# Editing a minibinder against a clostridial ACT domain-containing protein

The target, an ACT domain-containing protein from Clostridia: MAITQLSAFLENTPGTLYQAVAAISDAGVNIRALSVADTKDFGILRMIVSDIDKTKEVLSDNLIAAETKVIAAKMSDEAGALKKILAIIQATGVNIEYVYAFTSAIAGSAYVVLRVDDVESAEAVLSGSGIETLSDEDLNTLL

The starting minibinder, 73 residues long: MSLKEKIIKRFLKYADSKKKFDRLVDAILDLFKGKNINEKEIEEFKKAVRESRKKRKELVRILSKFLIKIQLN

Here is the predicted structure of the unmutated complex.
Amino acid sequence: MAITQLSAFLENTPGTLYQAVAAISDAGVNIRALSVADTKDFGILRMIVSDIDKTKEVLSDNLIAAETKVIAAKMSDEAGALKKILAIIQATGVNIEYVYAFTSAIAGSAYVVLRVDDVESAEAVLSGSGIETLSDEDLNTLL
Amino acid sequence: MSLKEKIIKRFLKYADSKKKFDRLVDAILDLFKGKNINEKEIEEFKKAVRESRKKRKELVRILSKFLIKIQLN
Repeated sequence: MAITQLSAFLENTPGTLYQAVAAISDAGVNIRALSVADTKDFGILRMIVSDIDKTKEVLSDNLIAAETKVIAAKMSDEAGALKKILAIIQATGVNIEYVYAFTSAIAGSAYVVLRVDDVESAEAVLSGSGIETLSDEDLNTLL
Repeated sequence: MSLKEKIIKRFLKYADSKKKFDRLVDAILDLFKGKNINEKEIEEFKKAVRESRKKRKELVRILSKFLIKIQLN
């Protein structure tokens, strides 16, 4: 199962990231995971949010945004949890383009976001190896 | 303003700076990584867009064609 990442183009000027985050937060949307991929003049804000449609509305006037399918994988409570997830995917030859973490635990568990070139293959091998993954529905219903 | 129009507006805004324009090309391609385009198509787009940087009508035509192809119209 894959989840939806929202990616937004940002110009690297003072306050741009704060303004984007503030607008999302003021609309009552929870940012569950966040990463900024930066160039010298521009950045890509990558987010897992509680309300994709509301976030797109809040950001829509002057921002370029896109949806991308990613994997949210549960990290076990043991040392080397991330290494285990990465090794499982590495063994398949699927390329991992980037990784970032959820900002806080969900139901007491830590999660990482994985952007891969073959989402279906990576999800299948993670699931077959006993790694729990989230769906968009799981994100909407987690307490 | 549509997503296509926003993208085209950004490319026109930075057309006078080769450095910023080239970085914009890379940032936009990164934003839409994983859409239905292969590496050959990406390289063809990069070349065409960079060669047309100062040719406003040609630049708009190339961007529009690409954005339709990746289903952003």

The site lay across the target's strands and neighbouring loops. There the target offered a hydrophobic surface of Phe9, Phe42, Ile44, Ile64 and Ala66, along with the charged side chains of Glu11, Lys40, Asp41, Arg46 and Glu97. The binder met it with its first two helices and the loop after them. Every structure and outcome here was computed, and nothing was measured. Each step edited the best design so far, called the parent sequence, and was compared with it.

Step 1. Glutamine was tried in place of Leu3, which rested against the target's Ile64 from the binder's first helix. The edit was predicted to favor binding strongly, and it was kept. Gln3 made a hydrogen bond to the backbone of target Ala65, and new packing appeared elsewhere, including binder Ile28 against target Phe9. The amide probably anchored this end of the helix in a way that leucine, with no polar tip, could not.

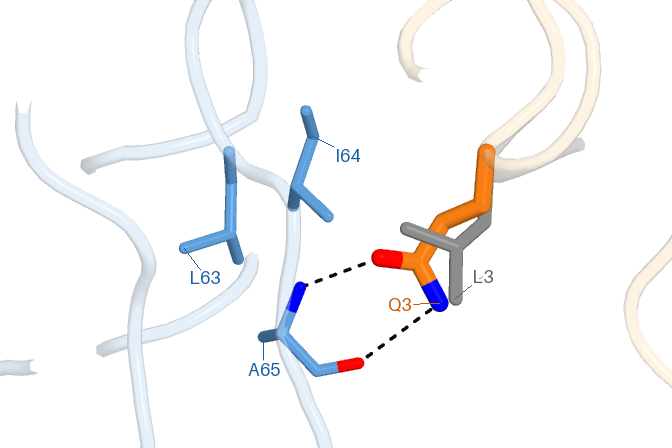
Glutamine (orange) in place of binder Leu3 (gray), with target Leu63, Ile64 and Ala65 in blue. Each close-up shows one of several predicted models, with close polar atoms joined by dashes; the text counts only contacts that most of the models share.

Step 2. Lysine went in place of Arg23, a second-helix residue that formed a salt bridge with target Asp41 and lay against target Lys40 and Phe42. The takeaway was that predicted binding deteriorated sharply, so arginine stayed. Lys23 retained the salt bridge and the Phe42 contact but no longer packed against Lys40 or Asp41. Charge alone was apparently not enough, and arginine's broad, flat end may have fitted this loop better.

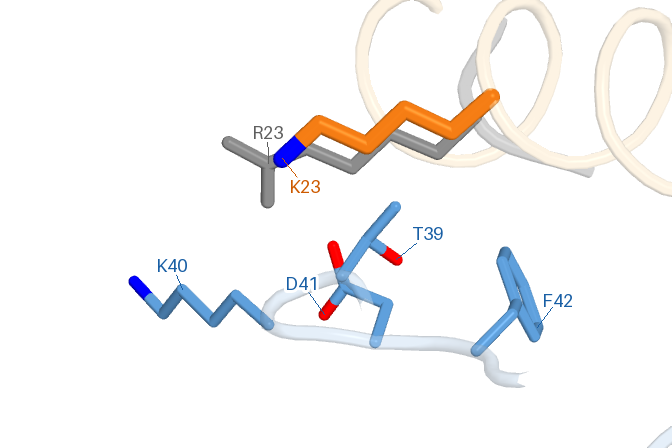
Lysine in place of binder Arg23, beside target Lys40, Asp41 and Phe42.

Step 3. Threonine was put in place of Ala27, which touched target Phe9 from the second helix. In summary, this was a computed improvement, and it joined the parent sequence. Thr27 reached target Phe42 and Ile44 as well as Phe9, and binder Asp30 also settled against Ile44. The short, branched side chain likely filled space that alanine had left empty.

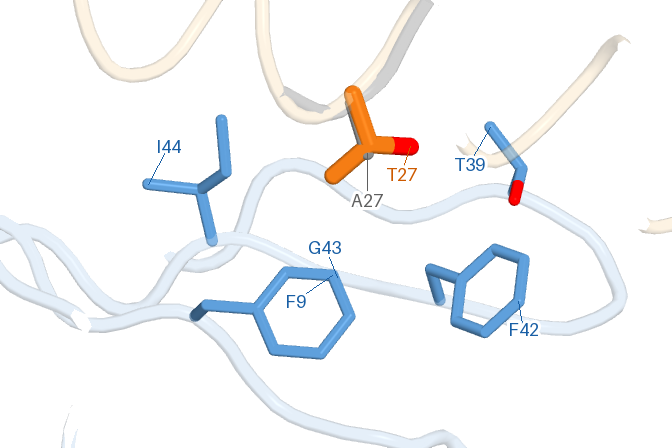
Threonine in place of binder Ala27, with target Phe9, Phe42 and Ile44.

Step 4. Methionine was tried in place of Leu24, a second-helix residue lying against the target's Phe9 and Phe42. It seemed to leave predicted affinity lower and was dropped. Met24 touched the same rings, while binder Lys6 lost a hydrogen bond to the backbone of target Leu63. Perhaps the branched, less flexible leucine seated the binder more precisely.

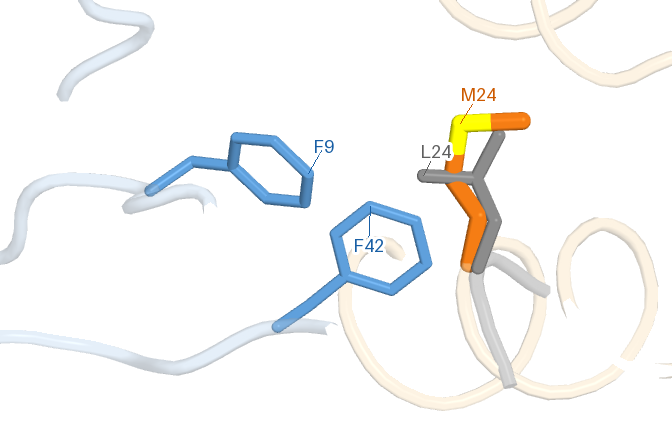
Methionine in place of binder Leu24, next to target Phe9 and Phe42.

Step 5. Two edits came together: leucine in place of Arg10 and tyrosine in place of Lys35. In the first helix, Arg10 had formed a salt bridge with target Glu11, bonded to the backbone of target Asn62 and touched target Ile64. In the loop, Lys35 had only grazed target Glu67. Checked computationally, the pair looked like an upgrade, and both were carried forward. Leu10 lay against target Phe9, while Tyr35 covered target Ala66 and hydrogen-bonded to the Glu67 backbone. These gains may have outweighed the lost salt bridge, but neither edit could be credited alone.

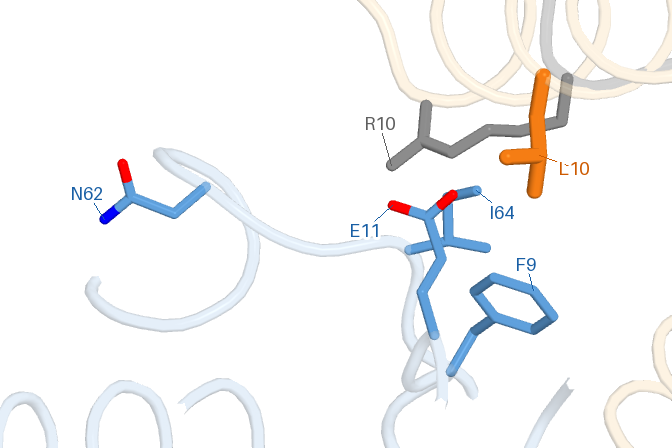
Leucine in place of binder Arg10, with target Phe9, Glu11, Asn62 and Ile64.

Step 6. Valine went in place of Phe32, which leaned on target Ile64 and Ala66 from the end of the second helix. The modelled hold was looser than that of the parent sequence, so the edit was set aside. Val32 made no lasting contact with the target, presumably because it was too short to reach.

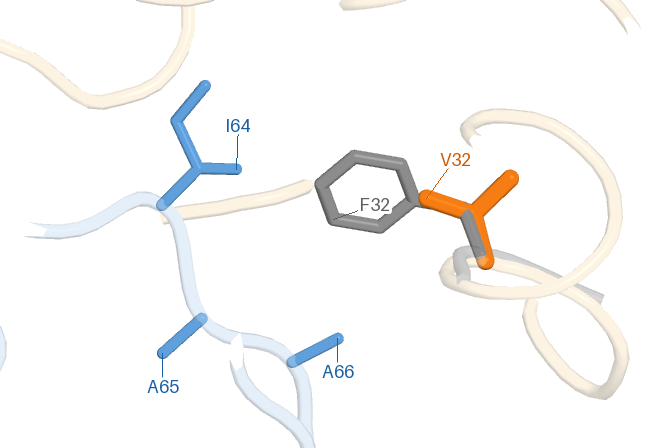
Valine in place of binder Phe32, with target Ile64, Ala65 and Ala66.

Step 7. Arginine was put in place of Ile7, a first-helix residue in contact with target Ile64. This was predicted to disfavor binding heavily and was discarded. The variant could not be placed reliably on the target, so its contacts were unknown. One plausible explanation was that a long, charged side chain could not be accommodated against a hydrophobic partner.

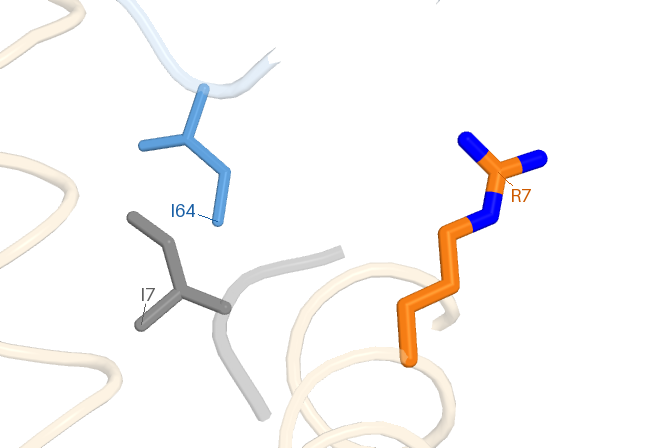
Arginine in place of binder Ile7, with the variant laid onto the parent sequence's pose near target Ile64.

Step 8. Arginine was tried in place of Lys6, which bonded to the backbone of target Ser60 and touched target Ile64 from the first helix. The takeaway was that predicted binding held steady, and lysine remained. Arg6 kept those contacts, added hydrogen bonds to the target backbone at Asp61 and Leu63, and met target Asn62. The extra bonds may have done little more than replace bonds to water.

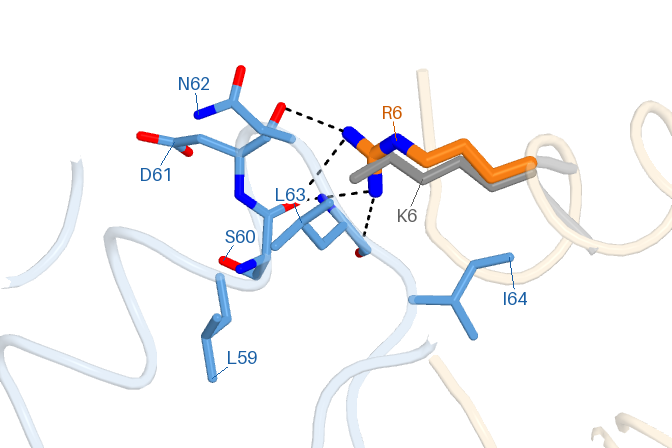
Arginine in place of binder Lys6, along target residues Leu59 to Ile64.

Step 9. Tyrosine went in place of Phe32, the binder's ring against target Ile64 and Ala66. The prediction amounted to a neutral change, which was not adopted. Tyr32 stayed on Ala66 and traded the Ile64 contact for a hydrogen bond to the backbone of target Ala65. Read with step 6, this suggested that the ring's reach mattered more than a hydroxyl.

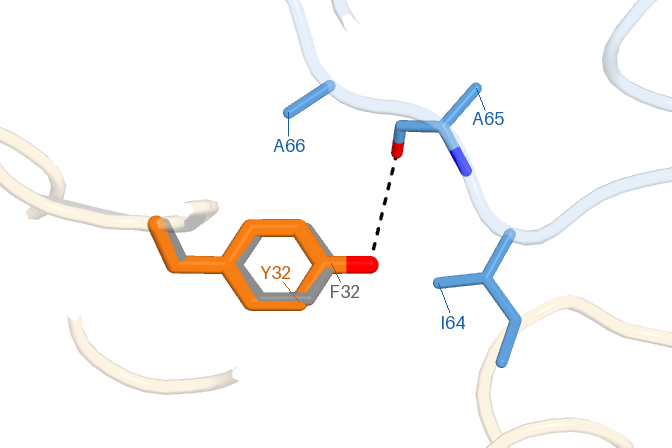
Tyrosine in place of binder Phe32, beside target Ile64, Ala65 and Ala66.

Step 10. Methionine in place of Gln3 was combined with glycine in place of Thr27. Gln3 had touched target Ile64 and Ala65 and bonded to the latter's backbone, while Thr27 had met target Phe9, Phe42 and Ile44. The pair appeared to leave computed affinity far lower, and neither was kept. Met3 retained only the Ile64 contact, and Gly27 scarcely reached the target. The lost hydrogen bond, the emptied space and glycine's tendency to destabilize helices could all have contributed.

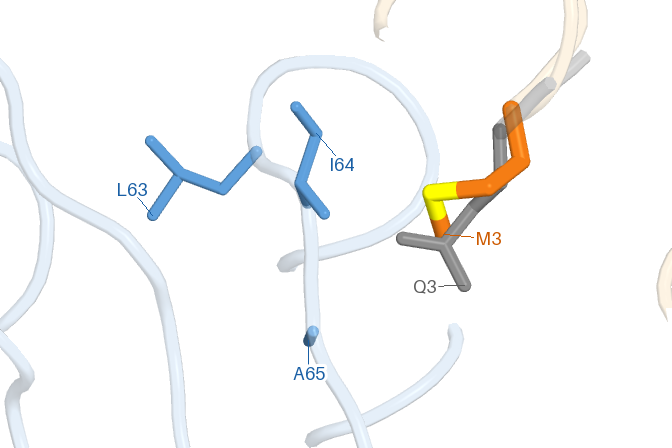
Methionine in place of binder Gln3, with target Leu63, Ile64 and Ala65.

Step 11. Tyrosine was put in place of binder Leu10, which sat against target Phe9. In the model this looked like a wash, so leucine stayed. Tyr10 spread across target Phe9, Glu11 and Ile64, but binder Tyr14 stopped packing against Glu11. The gain and the loss may have cancelled.

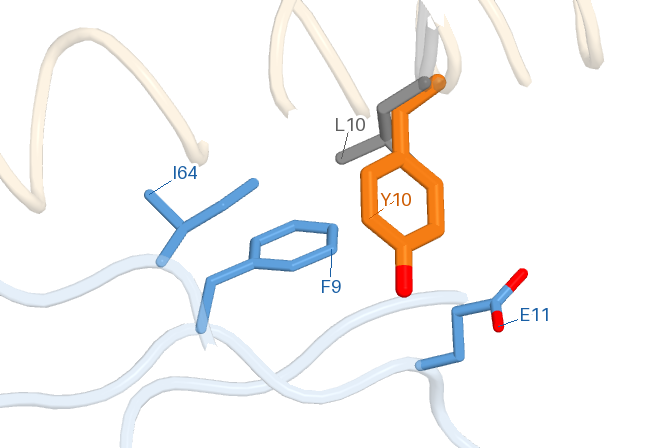
Tyrosine in place of binder Leu10, with target Phe9, Glu11 and Ile64.

Step 12. Glutamate was tried in place of the same Leu10, next to target Phe9. It left the predicted hold looser than in the parent sequence and was rejected. Glu10 still touched Phe9 but brought its negative charge near target Glu11, and binder Asp30 lost its salt bridge with target Arg46. Repulsion between the glutamates was a likely cause.

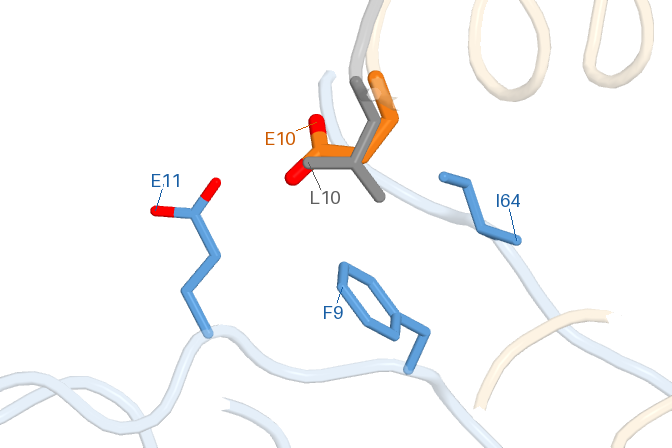
Glutamate in place of binder Leu10, near target Phe9, Glu11 and Ile64.

Step 13. Valine went in place of binder Ile7, a neighbour of target Ile64. The edit had a neutral influence on predicted binding, and the parent sequence was unchanged. Val7 still reached Ile64. Set beside step 7, this suggested that the position could spare a little bulk as long as it stayed compact and hydrophobic.

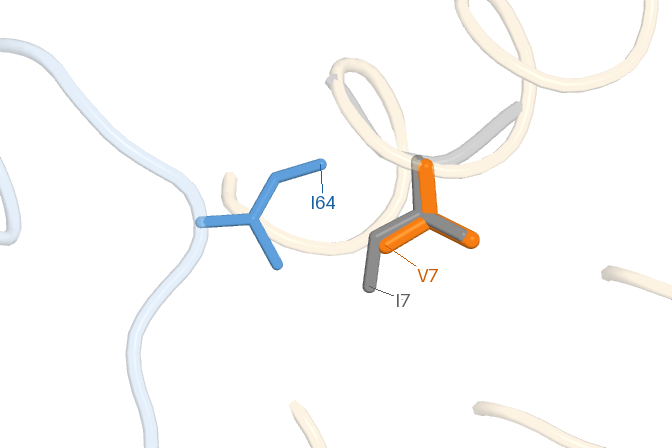
Valine in place of binder Ile7, beside target Ile64.

Step 14. Methionine was put in place of Tyr14, a first-helix residue that lay against target Glu11 and Phe42 and hydrogen-bonded to the former. The upshot was that modelled binding deteriorated, and tyrosine was retained. Met14 touched only Phe42. Farther away, binder Asp30 lost its contacts with target Ile44 and Arg46, and binder Lys33 its bond to target Arg115. Tyrosine probably suited this spot by offering both a ring and a hydrogen-bonding group.

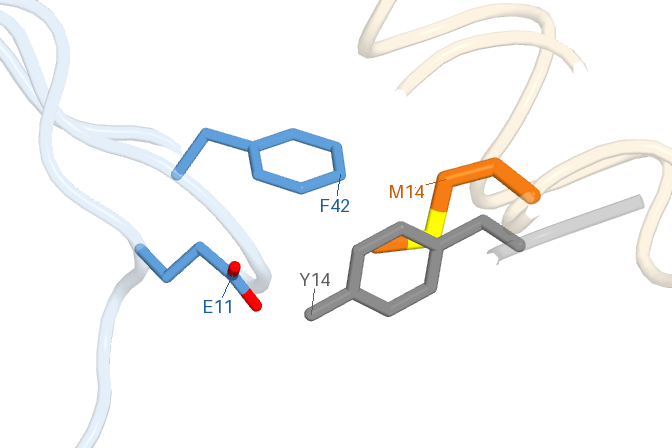
Methionine in place of binder Tyr14, with target Glu11 and Phe42.

Step 15. Phenylalanine was tried in place of binder Lys6, which touched the target's Ile64 and bonded to its Ser60 backbone. In sum, this was a large predicted setback, and it was dropped. The binder shifted, bringing Phe6 onto target Phe9, Glu11 and Phe42. Binder Gln3 lost its backbone bond, binder Ile7 left Ile64, and binder Lys13 switched its salt bridge from Glu11 to target Asp41. Unable to replace lysine's hydrogen bond, the ring may have drawn the helix toward the target's aromatic patch.

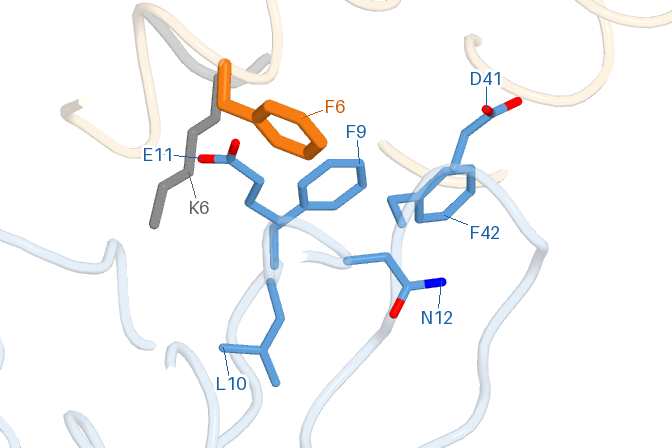
Phenylalanine in place of binder Lys6, with the earlier binder laid onto the new pose near target Phe9, Glu11, Asp41 and Phe42.

Step 16. Leucine in place of Gln3 was paired with asparagine in place of Tyr35. The old residues had bonded to the target backbone at Ala65 and Glu67 respectively, and Tyr35 had also covered target Ala66. The edits seemed to leave expected affinity much lower, and both were discarded. Leu3 touched only target Ile64, and Asn35 found no stable partner. Step 1 suggested that losing glutamine explained at least part of the drop, while asparagine's share remained unknown.

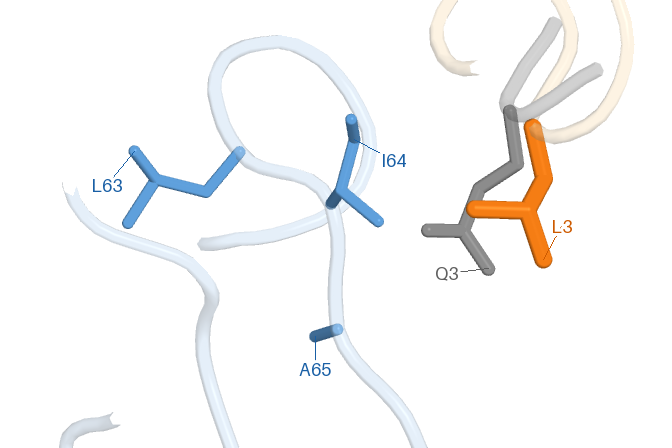
Leucine in place of binder Gln3, beside target Leu63, Ile64 and Ala65.

Step 17. Asparagine went in place of binder Thr27, which sat among target Phe9, Phe42 and Ile44. By computation it looked like a downgrade, so threonine stayed. Asn27 touched Phe9 alone, and binder Asp30 lost its contacts with target Ile44 and Arg46. More polar and lacking threonine's methyl group, asparagine probably matched this hydrophobic spot less well.

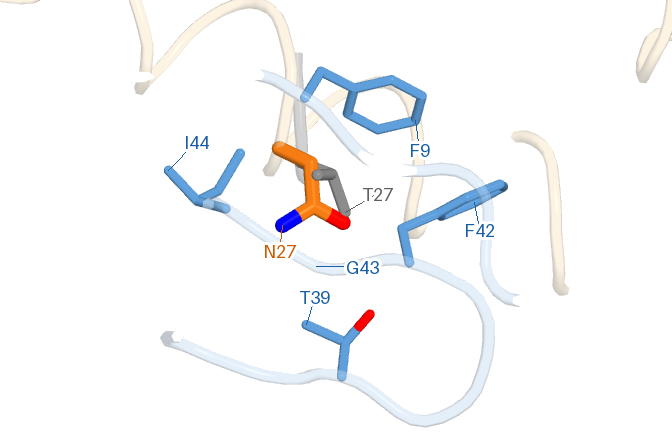
Asparagine in place of binder Thr27, with target Phe9, Phe42 and Ile44.

Step 18. Valine was put in place of binder Leu10, which rested on target Phe9. The modelled hold stayed about as it was, and the edit was not taken up. Val10 kept the Phe9 contact, and binder Lys6 gained packing and a backbone hydrogen bond at target Leu63. With leucine, tyrosine and valine faring alike, size seemed to matter little here.

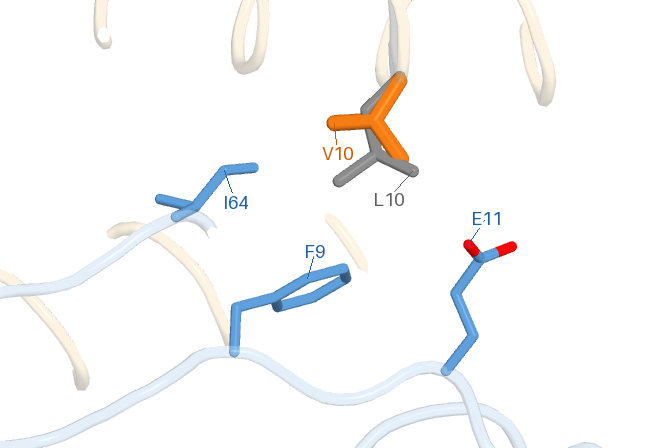
Valine in place of binder Leu10, with target Phe9, Glu11 and Ile64.

Step 19. Alanine was tried in place of Val49, a third-helix residue with no consistent target contact. Its predicted influence on binding was neutral, and valine remained. Ala49 did not engage the target either, which probably explained the result.

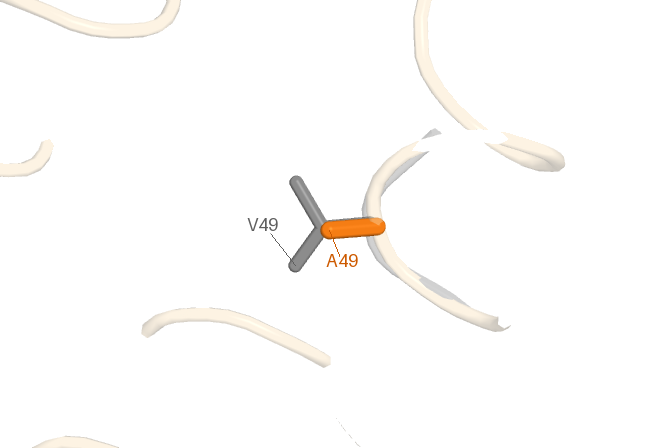
Alanine in place of binder Val49, with no target residue close enough to be drawn.

The best design was the parent sequence established in step 5, which was predicted to bind far better than the start. It carried glutamine in place of Leu3, leucine in place of Arg10, threonine in place of Ala27 and tyrosine in place of Lys35.

Its sequence: MSQKEKIIKLFLKYADSKKKFDRLVDTILDLFKGYNINEKEIEEFKKAVRESRKKRKELVRILSKFLIKIQLN

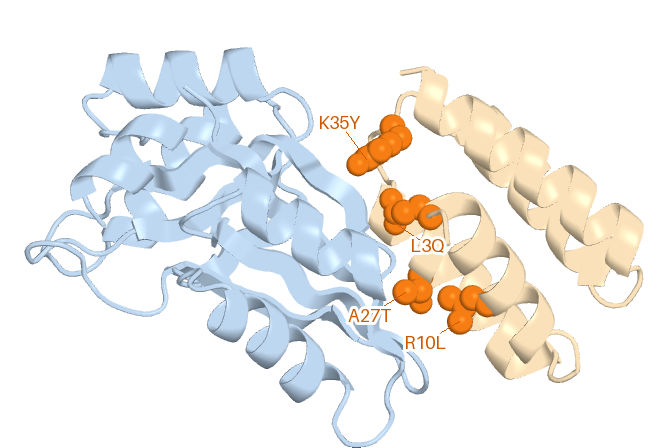
The whole final complex, with the target pale blue, the binder pale orange and the side chains that differ from the start as orange spheres.

Against this target, the predictions favored close hydrophobic packing with polar anchors around it. Over the target's Phe9, Phe42 and Ile44 patch, they preferred leucine at binder position 24 and threonine at 27. Binder position 10 accepted leucine, valine or tyrosine. Over the target's Ile64 and Ala66, they favored isoleucine or valine at binder position 7 and an aromatic ring at 32.

The favored binder anchors were glutamine at 3 and lysine or arginine at 6, both bonding to the target backbone, along with tyrosine at 14 for target Glu11 and arginine at 23 for target Asp41. Binder Tyr35 added another backbone bond, though it was never tested alone. Other binder residues at the interface, including Lys13, Asp30, Leu31 and Lys33, were never edited, so their preferences remained open.

The predictions argued against arginine at binder position 7, a negative charge at 10 near target Glu11, and phenylalanine at 6. They also disfavored shortening position 32 to valine, putting asparagine at 27, and using methionine at 14 or 24. Even lysine at 23, which preserved the charge, was costly in the model, while extra contacts alone did not ensure a better design.